# Interface variants of a minibinder against adenosylcobinamide kinase

Adenosylcobinamide kinase is a bacterial enzyme of cobalamin (vitamin B12) biosynthesis.

Target sequence: MKLIIGGAYNGKLNYVKETLRVVDEDICYIQDTLDLSKSVLYGIHHFIYHNALNGISSLPFFEEHLDDLKTKVIVCDEISSGIVPLKKEERFYREEVGRILQFLSRESNSIIRIFCGIEVVLKDE

Starting binder, 65 residues in three helices: SNYYLNKLKDLLIQIDEKVSKSPNFSEFQRQNFRRESKEAFEVYKKMTEEERKEQAKKLIKILNQ

Backbone model:
């Protein structure tokens, strides 16, 4: 499993398409739900946000589907740092992203952080 | 020479202005970008001018989407 993290507007999609050379047909552009038939899951924080607004934890989903996820590229915004949100649902969302990224980081053999065009290898096993 | 280091600084400022003016970004995303761009600039300082030139191409692409 390869994990790609970084803030919005930092070049994560360009990395997937240009460096990993993934075509659009292989990318799940997540709005609310995941398509596990795709090799790249782009924007898992959107799935987590959708569930958080409904009071649902997303961590069990990632735990239950780990075998399917092990072959994929997973792309997530880095949400866990900065100002504490005022709304309860947004605090829950932020905590969920943090827990899920911790879980996925343990299960990934490759982790890359992208910020302002800089590519930092955090893990390469 | 620091030509490309100054160019990278100017590009980060332009991207920050674009992020700050967009109604589609949250205050968290704006603050996060500012934090990340400060971190990135410290990395750019350690690069050679040739490496900085390649980074400038990446920032131009990010700026233009």
């Amino acid at each position: 499993m390869k994990l790609i993290i970084g803030g919005a507007y930092n070049g994560k999609l360009n990395y997937v398409k240009e460096t990993l050379r993934v075509v659009d047909e292989d990318i799940c552009y997540i709005q609310d739900t995941l398509d596990l038939s795709k090799s790249v899951l782009y924007g898992i924080h959107h799935f987590i946000y959708h569930n958080a607004l409904n009071g649902i934890s997303s961590l069990p989903f990632f735990e239950e589907h780990l075998d399917d996820l092990k072959t994929k590229v997973i792309v997530c915004d880095e949400i866990s740092s900065g100002i504490v949100p005022l709304k309860k649902e947004e605090r829950f969302y932020r905590e969920e992203v943090g827990r899920i990224l911790q879980f996925l980081s343990r299960e990934s053999n490759s982790i890359i952080r992208i910020f302002c065009g800089i590519e930092v290898v955090l893990k390469d096993e | 020479s620091n030509y490309y280091l100054n160019k990278l600084k100017d590009l980060l400022i332009q991207i920050d202005e674009k992020v700050s003016k967009s109604p589609n970004f949250s205050e968290f995303q704006r603050q996060n970008f500012r934090r990340e761009s400060k971190e990135a600039f410290e990395v750019y300082k350690k690069m050679t001018e040739e490496e900085r030139k390649e980074q400038a191409k990446k920032l131009i692409k990010i700026l233009n989407q």

The site on the target includes a loop bearing Tyr9 and a largely nonpolar stretch from Phe115 to Ile118, bordered by the charged Glu18, Glu78, Arg113 and Glu119. All structures and binding effects described here are model predictions, not experimental findings. Each variant carries edits to the binder and is compared with its parent, the best design up to that point.

## 1. F28L + L59I

Introduced into the binder, F28L + L59I gives a predicted affinity that is conserved. Binder position 28 trades target Ile79 for Leu86, while position 59 still rests against target Cys116. Both side chains remain hydrophobic, which may explain the tolerance. The starting design remains the parent.

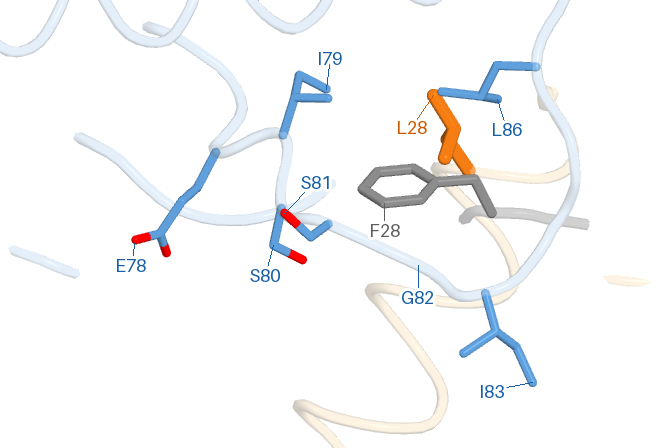
F28L near target Ile79 and Leu86, with the old side chain gray, the new one orange and target residues blue. Throughout, dashed lines are the polar contacts of just the one model drawn; only those that persist from model to model count as bonds in the text.

## 2. F28E + Q31E

F28E + Q31E is predicted to be a wash on the target. Binder Glu28 replaces packing against target Ile79 with a salt bridge to Arg94, plausibly an even exchange. Binder position 31 loses only a marginal contact with target Ile83. Neither edit is kept.

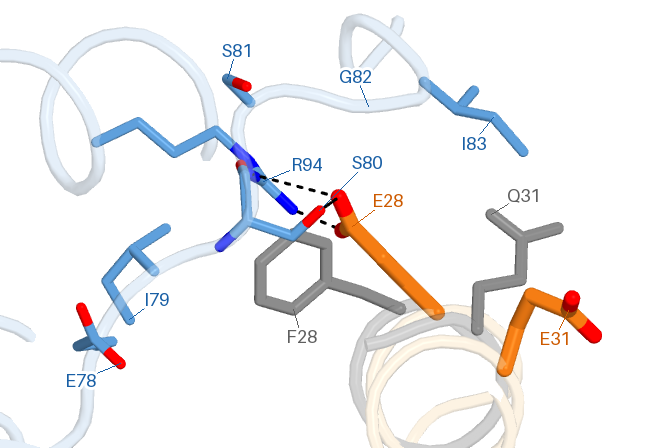
F28E + Q31E with target Ile79, Ile83 and Arg94.

## 3. A40V + Y44L

The binder with A40V + Y44L is a weaker predicted hit than the parent and is dropped. Binder Val40 contacts target Phe115 and Ile118, where alanine met Phe115 and Cys116. Binder Leu44 lacks the tyrosine's hydrogen bond to the target Cys116 backbone and only grazes Ile118. The pose shifts, and either added bulk or the missing bond could be responsible.

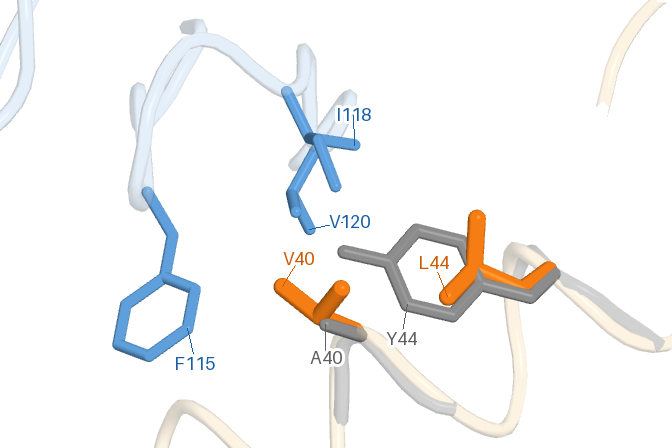
A40V + Y44L near target Phe115, Ile118 and Val120, with the old binder laid onto the new pose.

## 4. F25W + Y44L

With F25W + Y44L, computed affinity is compromised, and the parent stands. Binder Trp25 covers target Ala8 and Tyr9 as phenylalanine did. Binder Leu44 holds on to target Ile118 but again cannot bond to the Cys116 backbone. The repeat suggests that the tyrosine hydroxyl matters, although Y44L is not tested alone.

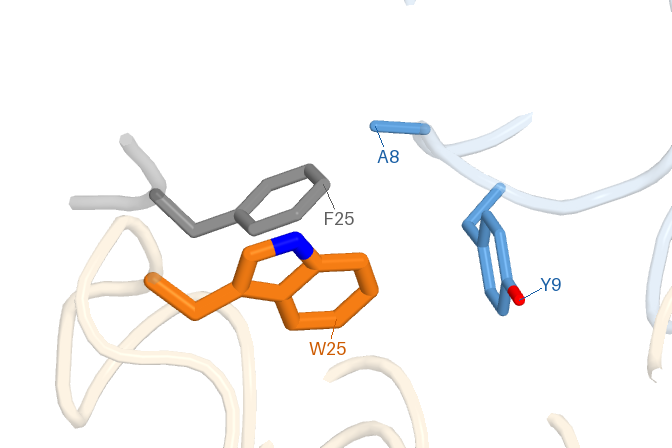
F25W beside target Ala8 and Tyr9.

## 5. E39D + L59F

E39D + L59F brings a large predicted impairment and is discarded. In the parent, binder Glu39 pairs with target Arg113 and lies against Phe115, while binder Leu59 meets target Cys116. The variant cannot be placed reliably, so a shortened reach at 39 or crowding at 59 remains conjecture.

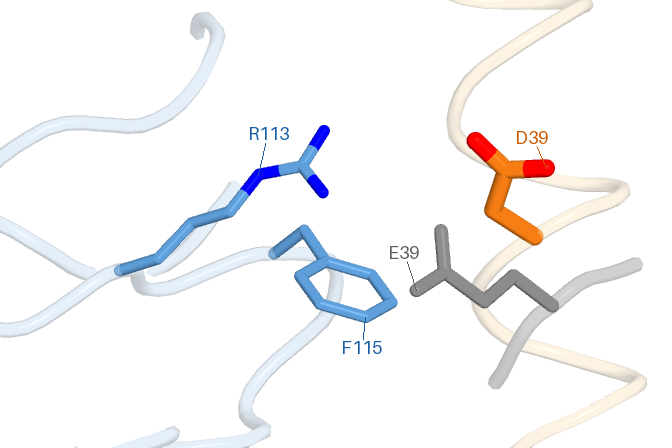
E39D with target Arg113 and Phe115.

## 6. E36D + S37A

The binder with E36D + S37A is a stronger predicted hit and becomes the parent. In its second helix, Asp36 keeps the salt bridge to target Arg113 and the contact with Phe115, but gives up hydrogen bonds to Asn10 and the Gly7 backbone. Binder Ala37, like serine, only brushes target Cys116, and binder Val43 gains contact with target Phe115. These contacts do not clearly explain the gain; alanine's preference for helices may contribute.

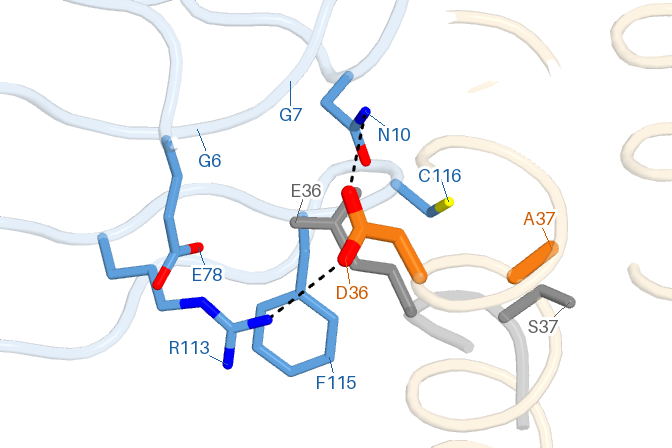
E36D + S37A with target Gly7, Asn10, Arg113, Phe115 and Cys116.

## 7. F28I + E39Q

Introducing F28I + E39Q leaves modelled affinity about the same. Binder position 28 moves from target Ile79, Ser80 and Ser81 to Leu86. The neutral binder Gln39 forfeits the salt bridge to target Arg113, which may be affordable because binder Asp36 also pairs with that arginine. The parent is retained.

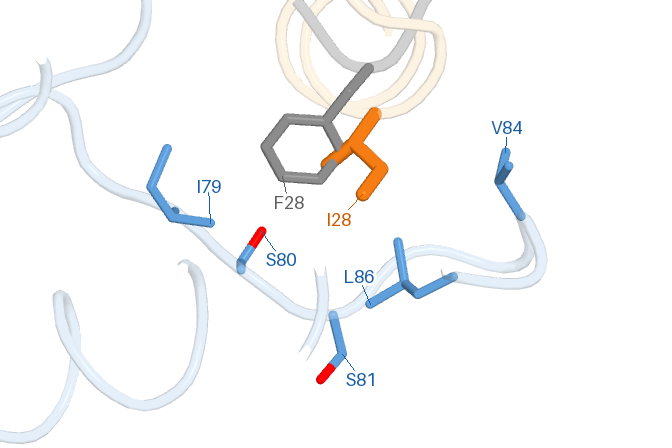
F28I near target Ile79, Ser80, Ser81 and Leu86.

## 8. V19I + V43W

V19I + V43W is a probable wash in the predictions and is not adopted. Binder Ile19 sits against target Tyr9 as valine did. Binder Trp43 adds target Val120 to the existing Phe115 and Ile118 contacts. Both positions appear to accept these larger hydrophobic groups without evident benefit.

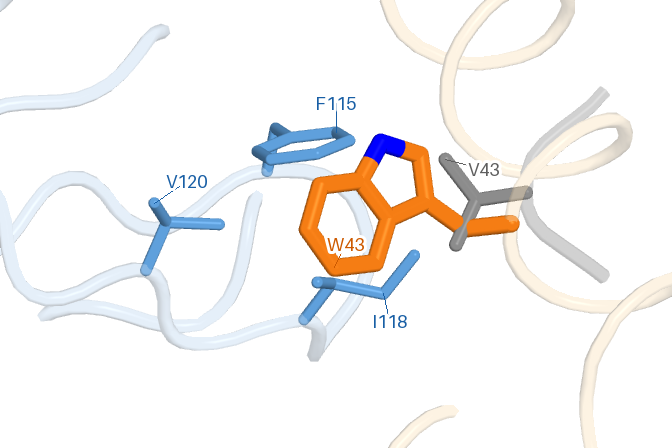
V43W with target Phe115, Ile118 and Val120.

## 9. F25L + Q55N

The binder with F25L + Q55N is computed to be a stronger hit, and both edits carry forward. Its loop residue Leu25 preserves contact with target Ala8 and Tyr9. In the third helix, where Gln55 only skimmed the target, Asn55 hydrogen-bonds to the target Cys116 backbone and lies against Gly117. The shorter amide may fit this exposed backbone better, though the two edits are not separated.

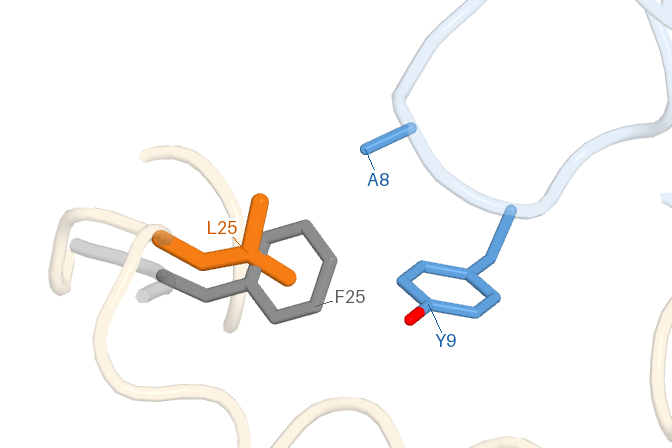
F25L beside target Ala8 and Tyr9.

## 10. A40F + M47W

Introduced into the binder, A40F + M47W gives a predicted affinity that is severely compromised. In the parent, binder Ala40 nestles against target Phe115 and Cys116, while binder Met47 hardly reaches target Ile118. No dependable pose emerges for the variant. A phenyl ring may not fit at 40, but the tryptophan cannot be excluded as a cause. Neither edit is kept.

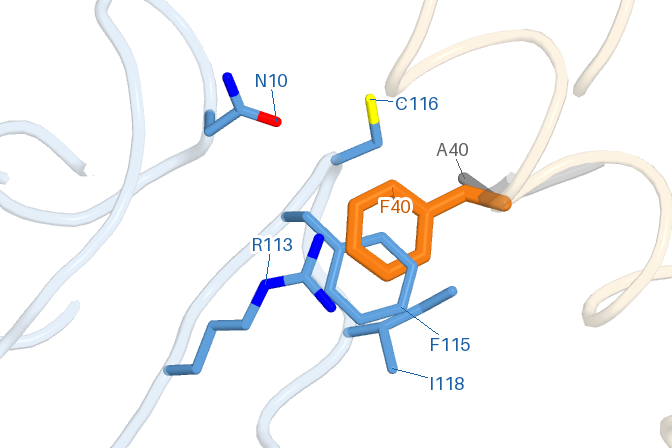
A40F near target Phe115 and Cys116, with the variant laid onto the earlier design's pose.

## 11. S22D + F28E

S22D + F28E is a predicted improvement on the target and becomes the parent. Binder Ser22, in a loop, scarcely reached target Tyr9; Asp22 both packs against it and hydrogen-bonds to it. Binder Glu28 leaves target Ile79 for glancing contacts with Ser80, Ile83 and Arg94, while binder Asn32 gains a hydrogen bond to target Ser80. A carboxylate is a good partner for a tyrosine hydroxyl, so Asp22 is a plausible but unproven contributor.

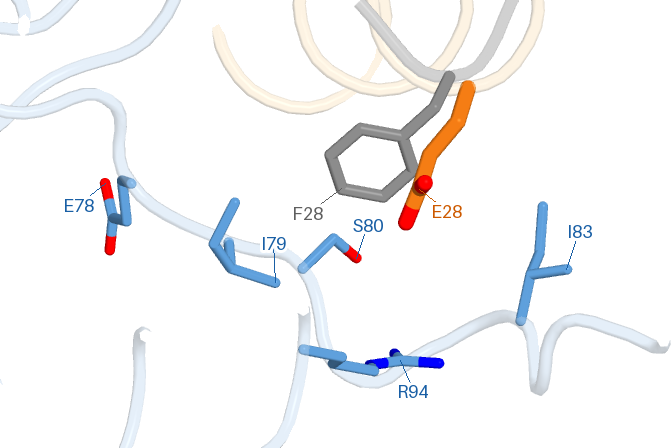
F28E with target Ile79, Ser80, Ile83 and Arg94.

## 12. R35E + A40E

The binder with R35E + A40E is a far weaker predicted hit and is set aside. The edits replace binder Arg35, which hydrogen-bonds to target Ser80, and put a charge where binder Ala40 meets target Phe115 and Cys116. Burying a carboxylate there would probably be costly, but the variant's pose is too uncertain to confirm this.

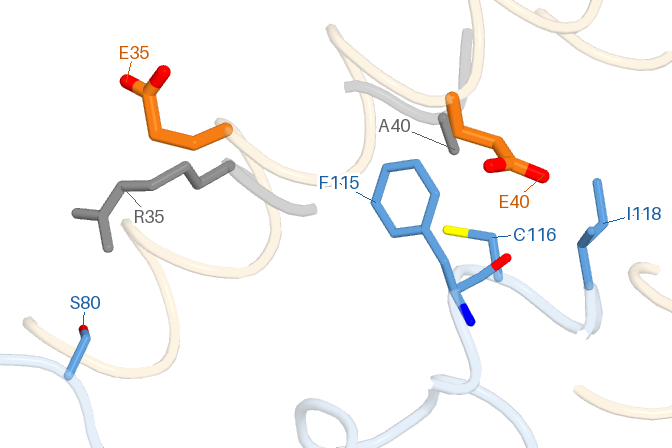
R35E + A40E with target Ser80, Phe115, Cys116 and Ile118.

## 13. Q31F + N32R

With Q31F + N32R, expected affinity is conserved, and the parent stays. Binder Phe31 firms up a marginal contact with target Ile83. Binder Arg32 bonds to the backbone of target Ser80, the asparagine's partner residue, and adds a salt bridge to Glu78. It also approaches target Arg113, whose like charge may offset these gains.

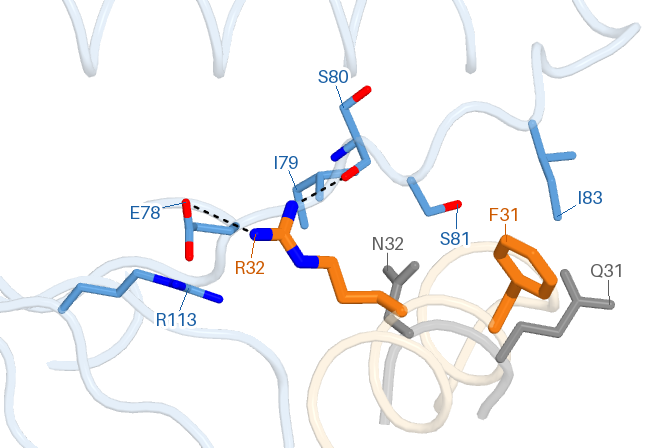
Q31F + N32R with target Glu78, Ser80, Ile83 and Arg113.

## 14. Y44E + L59Y

Y44E + L59Y is predicted to impair binding greatly and is rejected. Binder Glu44 makes no stable target contact, losing both the Cys116 backbone bond and the Ile118 packing. Binder Tyr59 still meets target Cys116, while binder Glu39 loses its salt bridge to target Arg113. Removing Tyr44 is a likely cost, and bulk at 59 may add to it.

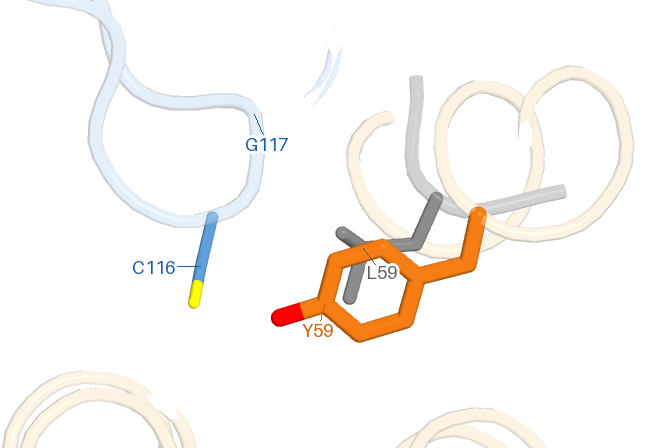
L59Y beside target Cys116 and Gly117.

## 15. V19W + L59I

The binder with V19W + L59I is modelled as a far weaker hit and is not kept. Both positions retain their target partners, Tyr9 and Cys116 respectively, but binder Ile15 and Asp22 lose hold of that tyrosine. Since L59I was tolerated in variant 1, albeit in another background, the bulky tryptophan may be disrupting the residues around target Tyr9.

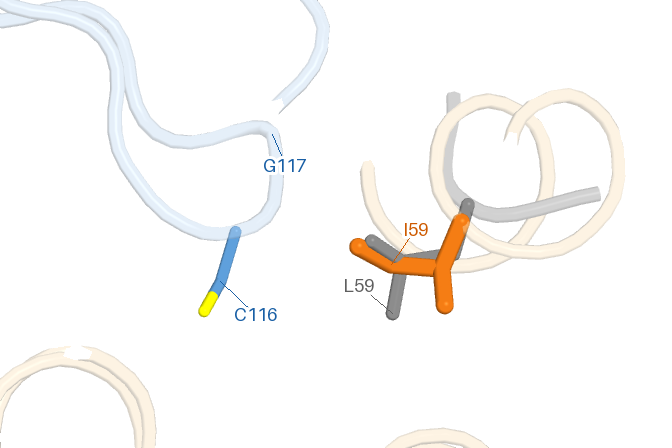
L59I beside target Cys116 and Gly117.

## 16. D22W + L59I

Introducing D22W + L59I sharply compromises predicted affinity, so the parent is unchanged. Binder Trp22 loses the aspartate's hydrogen bond and only grazes target Tyr9, from which binder Phe33 also disengages. Binder Ile59 keeps its contact with target Cys116. A loosened grip on Tyr9 is again the likelier explanation, although L59I may contribute.

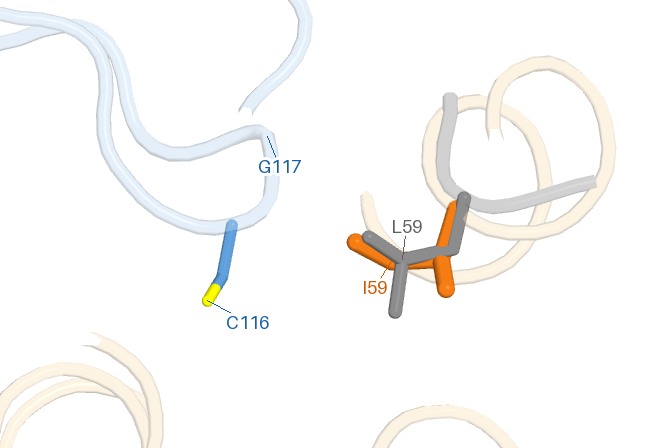
L59I with target Cys116 and Gly117.

## 17. Y44H + L59H

Y44H + L59H gives a large computed impairment on the target and is dropped. Binder His44 stays against target Ile118 but lacks the Cys116 backbone bond, perhaps because histidine is shorter than tyrosine. Binder His59 moves from target Cys116 to Gly117 and Ile118. Polar rings may suit this largely nonpolar patch poorly.

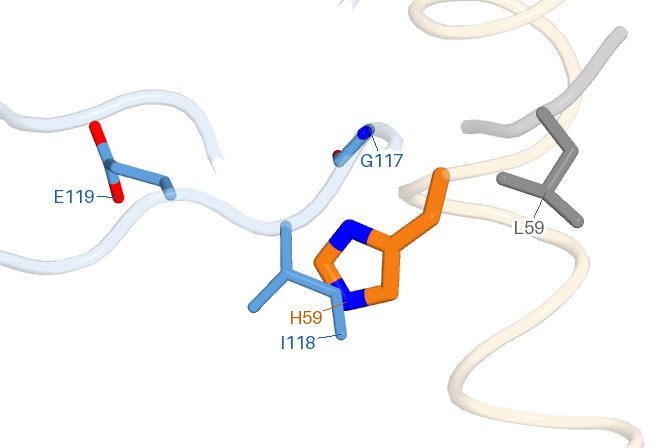
L59H near target Gly117, Ile118 and Glu119, with the old binder laid onto the new pose.

## 18. F33Y + K61N

The binder with F33Y + K61N is a comparable predicted hit to the parent, which is retained. Binder Tyr33 touches target Tyr9 and Cys116 only lightly, where phenylalanine packed against both. Binder Asn61 exchanges a salt bridge with target Glu18 for a hydrogen bond and packing with Asn14, which may compensate.

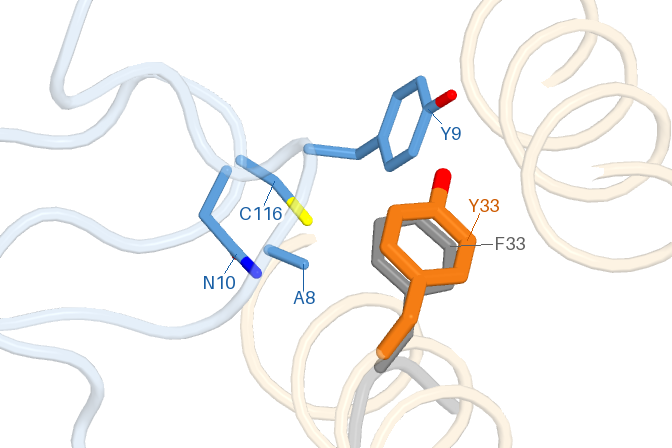
F33Y with target Ala8, Tyr9, Asn10 and Cys116.

## The best design and what the target favors

The best design is variant 11, which carries S22D + F25L + F28E + E36D + S37A + Q55N. It is predicted to bind far better than the starting design, and its interface is modelled with confidence.

Final sequence: SNYYLNKLKDLLIQIDEKVSKDPNLSEEQRQNFRRDAKEAFEVYKKMTEEERKENAKKLIKILNQ

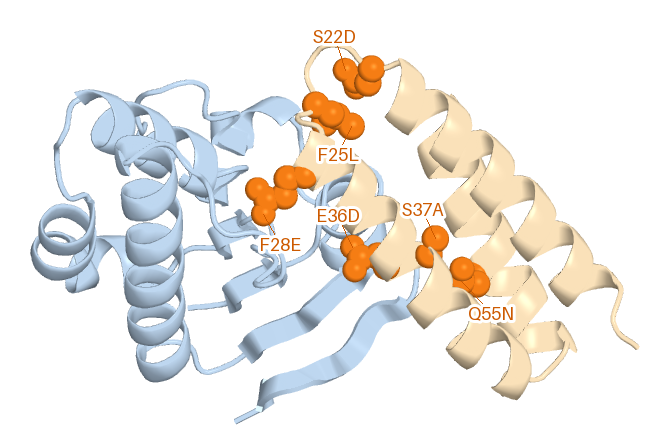
The final complex, with the target pale blue, the binder pale orange and side chains that differ from the start as orange spheres.

Because the edits come in pairs, preferences at single positions are inferences. The predictions favor surrounding target Tyr9 with the binder's hydrophobic Ile15, Val19, Leu25, Phe33 and Ile62, plus a hydrogen-bond acceptor such as Asp22. Along target Phe115 to Ile118, they favor a small residue at binder position 40, nonpolar side chains at 12, 43 and 59, and hydrogen bonds from binder Tyr44 and Asn55 to the target Cys116 backbone. Among the polar contacts, binder Asp36 and Glu39 pair with target Arg113, and binder Asn32 and Arg35 bond to target Ser80. Binder Lys58 and Lys61 meet target Glu119 and Glu18, respectively.

Binder positions 28, 31, 43 and 61 tolerate the substitutions tried, and extra contacts alone do not ensure a gain. The predictions disfavor designs that enlarge binder Ala40, replace Tyr44, put an aromatic ring at 59, or place tryptophan at 19 or 22.